# Editing a nanobody against a DinB family protein

The target is a DinB family protein from Chloroflexota, possibly a single domain of it. The site combines several helices with a loop.

Target sequence: MNSIVQQQFGVLKQTMVLRDQLMDVLTAQDLAYKLPGNMTLGELCREMGEVEQSYIDSFKTFRQDWSYRYPEPGIASDLGKLKVWFQSLDAALLNVLEALSEDDIQHKTIDRGFQPSLTTQLHIYREGLLIFYGKASIYIKALEKPLPGDWPNWIA

Starting nanobody: QVQLVESGGGLAKPGGSLRLSCVATGTTLGLRVAGWYRQAPGKDRELVAEIYGLDVTYYADSVKGRFTISRDDAKNAVYLQMSDLKSEDTAVYYCNIYLYDLDKPFFAYDEYWGQGTRVTVSS

Predicted complex (target, then binder):
């Protein structure tokens, strides 16, 4: 277990639990819900998965590439596939972080228009995840559903 | 203009302690991320410690348990408390900070570097 996983992944994992809680309360019909001028909730979830993949790749290439798109149609309307995909992404994220050497962690940066350290890159991903929860909370409230699990402690 | 004022370097004996300070002036914005890097002669600059937000910290394995990073938001300052100093800690130490910037897109950043403060640990 390298220094970034030992010291940094616990905070991120705590934040990632909120997504599991969201998946536990959504239905397939909820994924189709669309606020005027916005994407569906399912499309928002797909976008978050595509963002996570972009970060996973950045820890392998040391560049941020936003071009990845989920390759098969229909995931934005398929709750089961979204859940399985998020689990796969989370495992892949841990795997690429575990593959980093201490030399990489101390010397490498991510090329993304500026040059964050690998630890800062991970925190920027966490900020993106919190923004996703902020957006999703508006959909949940519009659907007249209670916020999931621990969300009121974070998003209120 | 934003400026970083670094202080606290100097000469120490093995097993000794020093406290580095880095104060951001010329801004009312708070620290987003702050860190300390070091560069020994003939070596690449390396990350030593980093603090994100209020209290999420990272330490390189070579300093973990000996160094402590902290911040004081009222002063826009970040500190590195160095204890149990070793000869391999001899380097120029640089403060690196990111500020919140209301005039830029959320994912853009303003990154600032200090000019460095020298730490020498001699046996």
């Amino acid at each position: 277990m390298n220094s970034i996983v030992q010291q940094q992944f616990g905070v991120l994992k705590q934040t990632m639990v909120l997504r599991d809680q969201l998946m536990d309360v959504l239905t397939a019909q909820d994924l189709a819900y669309k606020l005027p001028g916005n994407m569906t909730l399912g499309e928002l979830c797909r976008e978050m998965g595509e963002v996570e993949q972009s970060y996973i790749d950045s820890f392998k290439t040391f560049r941020q590439d936003w071009s990845y798109r989920y390759p098969e149609p229909g995931i934005a309307s398929d709750l089961g596939k979204l859940k399985v995909w998020f689990q796969s992404l989370d495992a892949a994220l841990l795997n690429v972080l575990e593959a980093l050497s201490e030399d990489d962690i101390q010397h490498k940066t991510i090329d993304r228009g500026f040059q964050p350290s690998l630890t800062t890159q991970l925190h920027i991903y966490r900020e993106g995840l919190l923004i996703f929860y902020g957006k999703a909370s508006i959909y949940i409230k519009a659907l007249e559903k209670p916020l999931p699990g621990d969300w009121p402690n974070w998003i209120a | 203009q934003v400026q970083l004022v670094e202080s606290g370097g100097g000469l120490a004996k093995p097993g000794g302690s020093l406290r580095l300070s880095c104060v951001a002036t010329g801004t009312t914005l708070g620290l987003r991320v702050a860190g300390w890097y070091r560069q020994a002669p003939g070596k690449d600059r390396e990350l030593v410690a980093e603090i994100y937000g209020l209290d999420v910290t990272y330490y390189a394995d070579s300093v973990k348990g000996r160094f402590t990073i902290s911040r004081d938001d009222a002063k826009n300052a970040v500190y590195l408390q160095m204890s149990d100093l070793k000869s391999e800690d001899t380097a120029v130490y640089y403060c690196n900070i990111y500020l919140y910037d209301l005039d830029k897109p959320f994912f853009a950043y303003d990154e600032y570097w200090g000019q460095g403060t020298r730490v020498t640990v001699s046996s």

A structure prediction model produced every structure and binding outcome here; none is measured. Numbering runs sequentially along each chain, not by an antibody scheme. Edits are to the binder, and each mutant is compared with the parent, the best design so far.

## G30I/F106G

G30I in CDR1 with F106G in CDR3 leaves predicted binding about the same, so the parent stays. Position 30 has no steady contact either way. Glycine gives up the ring that lay against the target's Glu127 and Ile131, suggesting that this contact is dispensable.

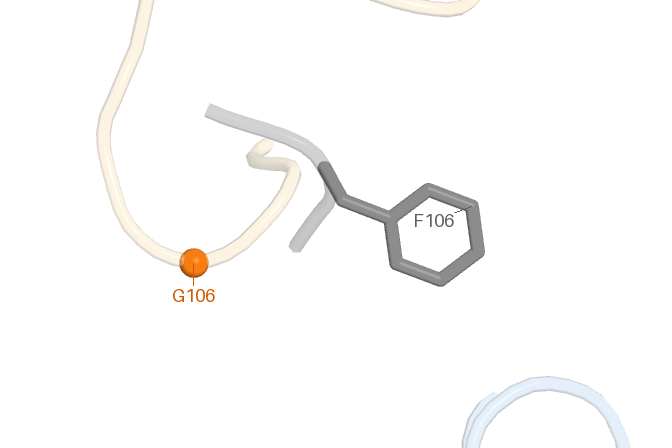
F106G, with the old binder overlaid on the new pose and no target residue near enough to draw (in close-ups, old side chains are gray, new ones orange and target residues blue). Dashes in these pictures mark polar contacts in a single prediction; the description keeps to bonds found in a majority of the models.

## F106R/F107W

The CDR3 pair F106R/F107W is predicted to diminish binding sharply and is dropped. No reliable pose emerges. Phe107 only grazed the target's Phe114, Ile124 and Ile131; bulkier tryptophan may not fit there, but its effect cannot be separated from the arginine's.

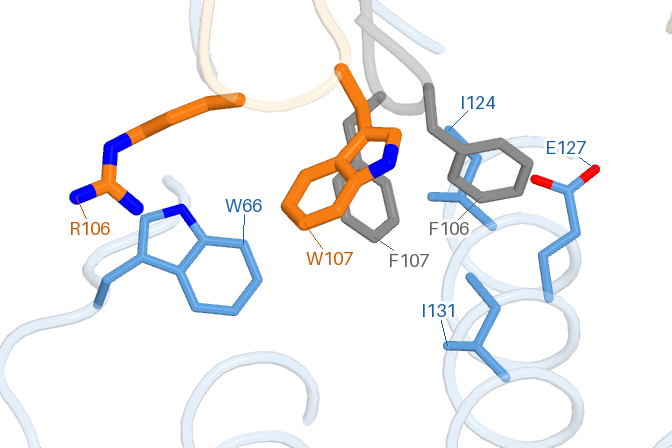
F106R/F107W overlaid on the parent's pose, near target Trp66, Ile124, Glu127 and Ile131.

## F107L/E111Q

With F107L/E111Q, both in CDR3, predicted binding is stronger, and this mutant becomes the parent. Leucine, like phenylalanine, only brushes the target's hydrophobic patch. Glu111 had no steady contact, whereas neutral glutamine hydrogen-bonds to the backbone of target Gln115. That bond may help, though neither edit is tested alone.

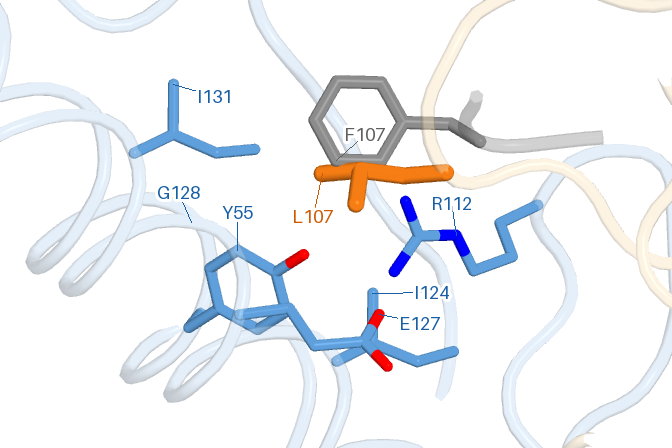
F107L among target Tyr55, Arg112, Ile124, Glu127 and Ile131.

## Y52S/Y59F

Y52S/Y59F, in CDR2, gives weaker predicted binding and is set aside. Serine still meets target His123 but cannot reach Glu127, which Tyr52 touched and hydrogen-bonded. Position 59 keeps its bond to target Gln7, which needs only the backbone. Binder Phe106 also leaves target Ile131, so the cost has several possible sources.

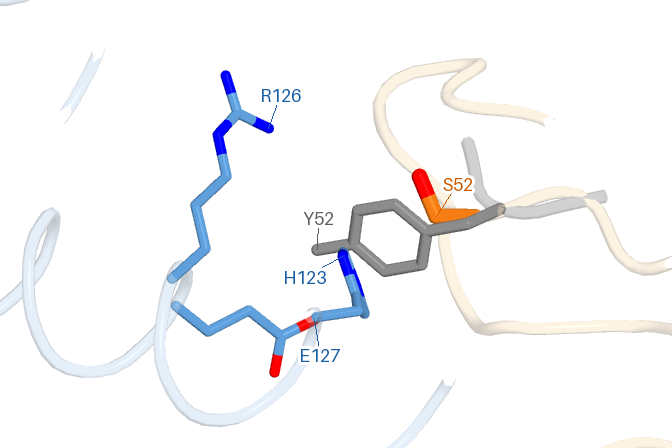
Y52S beside target His123, Arg126 and Glu127.

## V56L/A108S

V56L in CDR2 and A108S in CDR3 are together predicted to boost binding, and both carry forward. In the parent, Val56 touches target His123; the longer leucine reaches Val11 too, plausibly burying more nonpolar surface. Serine gives up only alanine's faint contact with target Phe114.

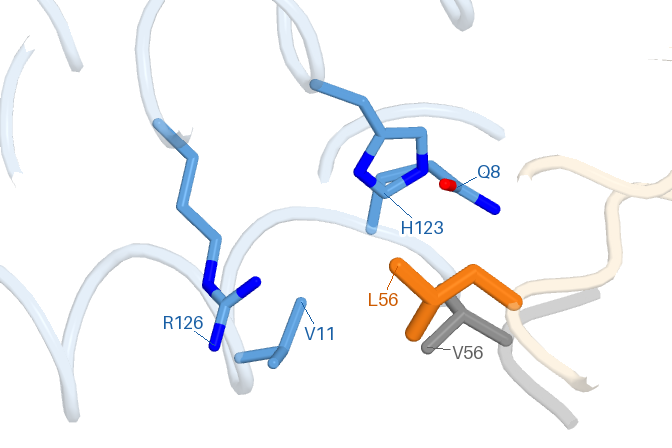
V56L near target Gln8, Val11, His123 and Arg126.

## Y58V/Y59D

Predicted binding is much weaker with the CDR2 edits Y58V/Y59D, so neither is kept. Tyr58 hydrogen-bonds to target Ser3 and rests against Gln7, Ile105 and Thr119. Valine, without ring or hydroxyl, reaches only Gln8 and Thr119. Asp59 preserves the backbone bond to target Gln7, making the lost Tyr58 the likelier cause, although the new charge could contribute.

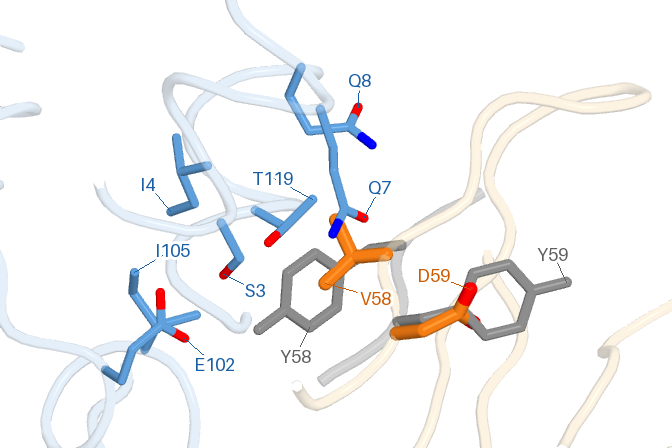
Y58V/Y59D facing target Ser3, Gln7, Gln8, Ile105 and Thr119.

## Y58H/F106Y

Y58H in CDR2 with F106Y in CDR3 is predicted to diminish binding, and the parent stands. Histidine hydrogen-bonds to target Ser3 and Gln8 but loses Gln7 and Ile105, while Tyr106 loses phenylalanine's contact with target Ile131. Polar bonds at 58 may not make up for a smaller ring.

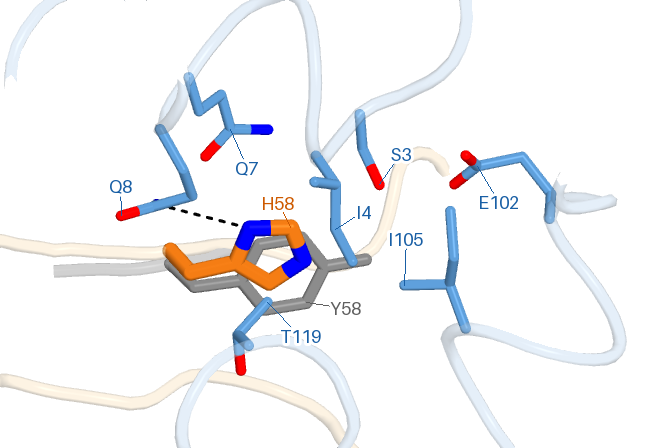
Y58H near target Ser3, Ile4, Gln7, Gln8, Ile105 and Thr119.

## Y52S/L56I

For Y52S/L56I, in CDR2, predicted binding is essentially unchanged, and the parent is retained. Serine loses the target's Thr120 and Glu127; isoleucine keeps Val11 but leaves His123. Binder Leu107 gains a backbone bond to target Arg112 and contact with Ile124, perhaps compensating. Tyr52 thus seems replaceable in some settings.

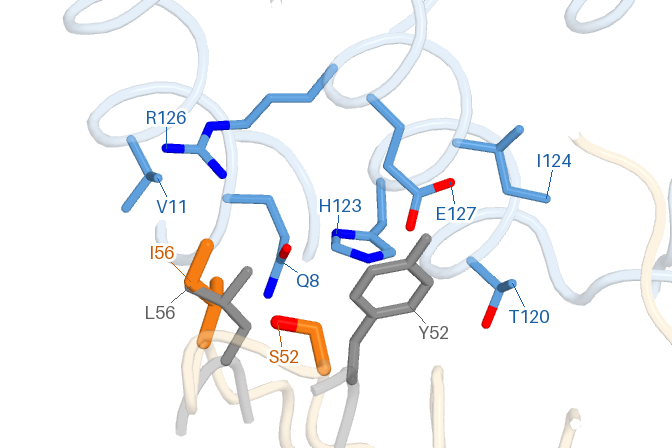
Y52S/L56I near target Val11, Thr120, His123 and Glu127.

## L56N/Y58K

L56N/Y58K, in CDR2, makes predicted binding far weaker and is discarded. The model cannot place this mutant with confidence. Polar asparagine probably suits target Val11 less than leucine does, and flexible, charged lysine lacks the flat face that Tyr58 offers target Gln7 and Ile105.

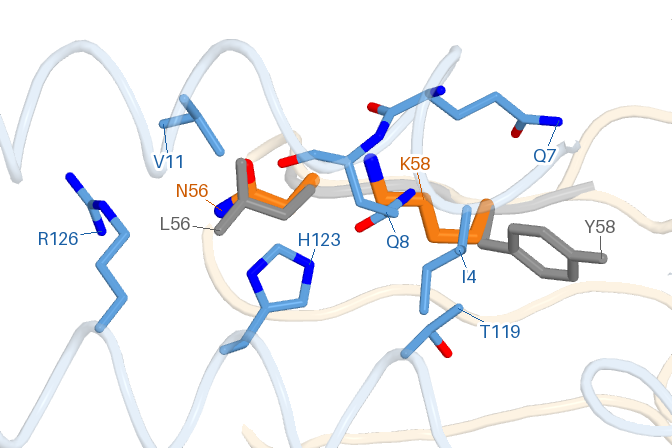
L56N/Y58K overlaid on the parent's pose, near target Gln7, Gln8, Val11, Thr119 and His123.

## L56Y/Y58R

At the same positions, L56Y/Y58R is predicted to diminish binding greatly and is not kept. Again the pose is uncertain. Tyrosine may crowd the space by target Val11 and His123, while arginine could bring charge against nonpolar Ile105. Either might be responsible.

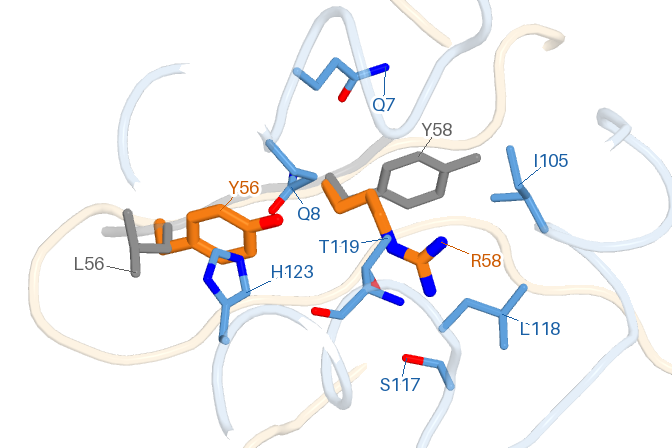
L56Y/Y58R overlaid on the parent's pose, near target Gln7, Ile105, Thr119 and His123.

## Y52A/Y59T

The CDR2 mutant Y52A/Y59T has weaker predicted binding and goes no further. Of tyrosine's target partners, alanine retains only His123, and binder Arg32 loses its salt bridge to target Glu127. Thr59 keeps the backbone bond to target Gln7. Since serine at 52 was tolerated alongside L56I, the lost bridge or the Tyr59 replacement may matter here.

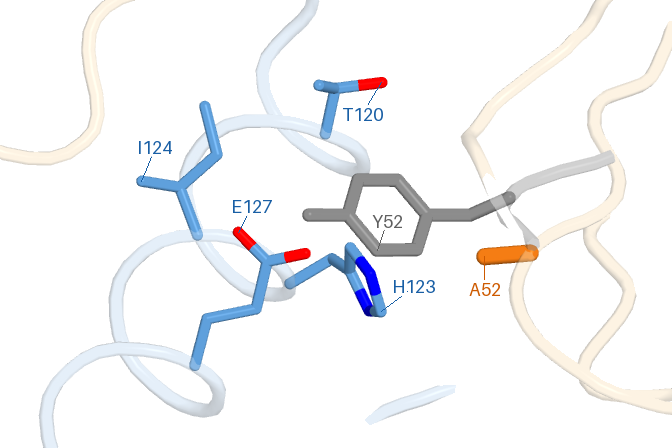
Y52A beside target Thr120, His123, Ile124 and Glu127.

## Y52Q/Q111Y

Combining Y52Q in CDR2 with Q111Y in CDR3 gives much weaker predicted binding, leaving the parent in place. The nanobody docks differently. Gln52 hydrogen-bonds to target His123 but loses Thr120 and Glu127, and Tyr111 trades light contact with target Gln115 for Gly113 and Phe114. The shifted pose prevents blaming either edit.

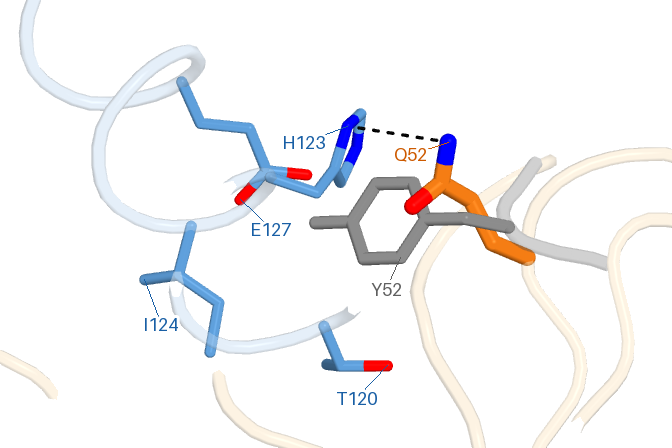
Y52Q near target Thr120, His123, Ile124 and Glu127.

## G53P/L54G

G53P/L54G, in CDR2, is predicted to boost binding and becomes the parent. Neither position had a steady contact; proline now lies against target His123, while Gly54 stays clear. Proline restricts the backbone and glycine permits tight turns, so the pair may reshape the loop. Binder Tyr52 moves its hydrogen bond from target Glu127 to Thr119, and Leu56 leaves His123. Binder Val33 and Leu107 gain target Thr120 and Ile124, respectively.

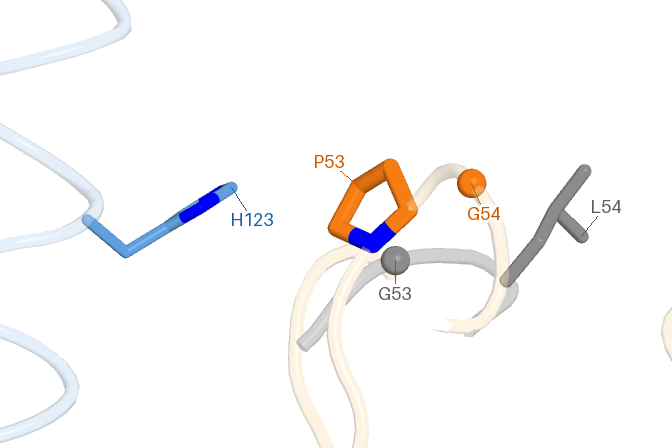
G53P/L54G beside target His123.

## L56D/Y98W

With L56D in CDR2 and Y98W in CDR3, predicted binding is far weaker, and both are dropped. No dependable pose is found. Aspartate would put charge beside target Val11. Tryptophan may be too large where Tyr98 meets target Phe114, Pro116 and Thr120 and hydrogen-bonds to the Ser117 backbone.

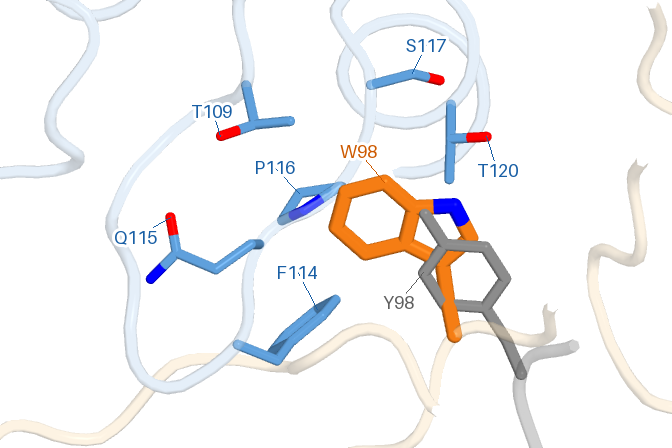
Y98W overlaid on the parent's pose, near target Phe114, Pro116, Ser117 and Thr120.

## Y98L/F106R

The CDR3 edits Y98L/F106R leave predicted binding about level and are not adopted. Leucine retains only target Phe114. Arg106 exchanges target Ile131 for Trp66 and a backbone bond to Arg112, possibly offsetting that loss. Its tolerance here points to tryptophan, or the combination, as the trouble in F106R/F107W.

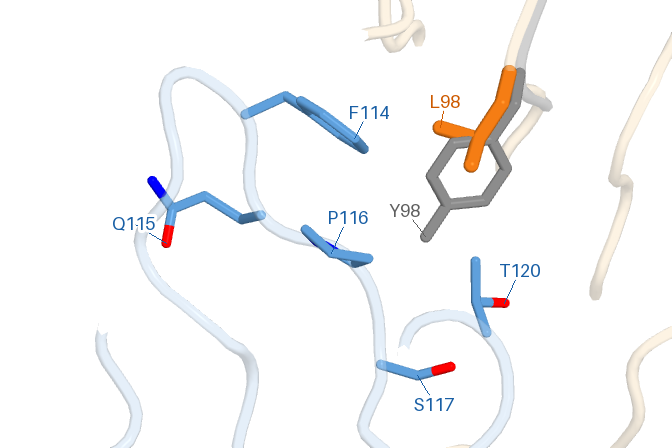
Y98L near target Phe114, Pro116, Ser117 and Thr120.

## The resulting design

The best design carries G53P/L54G/V56L/F107L/A108S/E111Q. Its predicted binding is much stronger than the starting nanobody's, and its interface is modelled with confidence.

Final sequence: QVQLVESGGGLAKPGGSLRLSCVATGTTLGLRVAGWYRQAPGKDRELVAEIYPGDLTYYADSVKGRFTISRDDAKNAVYLQMSDLKSEDTAVYYCNIYLYDLDKPFLSYDQYWGQGTRVTVSS

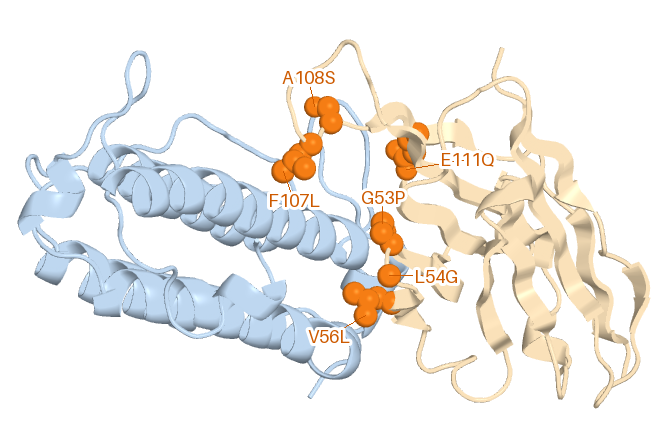
The final complex, with the target pale blue, the binder pale orange and changed side chains as orange spheres.

## What this target wants

The predictions favor tyrosine at binder position 58, spanning target Ser3, Gln7, Ile105 and Thr119, and a medium aliphatic residue at 56 against Val11. They favor Pro53 with Gly54 near target His123, and Leu107, by Ile124 and Ile131, together with Gln111 at Gln115. Tyr52 and Tyr98 make broad contacts, though smaller residues can be tolerated with other edits. Position 106 appears permissive.

The final interface also uses the salt bridge from binder Arg32 to target Glu127, hydrogen bonds from binder Glu50 to target Ser117, Thr119 and Thr120, and backbone bonds from binder Leu47 and Tyr59 to target Gln106 and Gln7.

The predictions disfavor replacing Tyr58 or Tyr59, polar or bulky residues at 56, tryptophan at 98 or 107, and Y52Q/Q111Y. All these lessons come from paired edits, so each single-position preference remains an inference.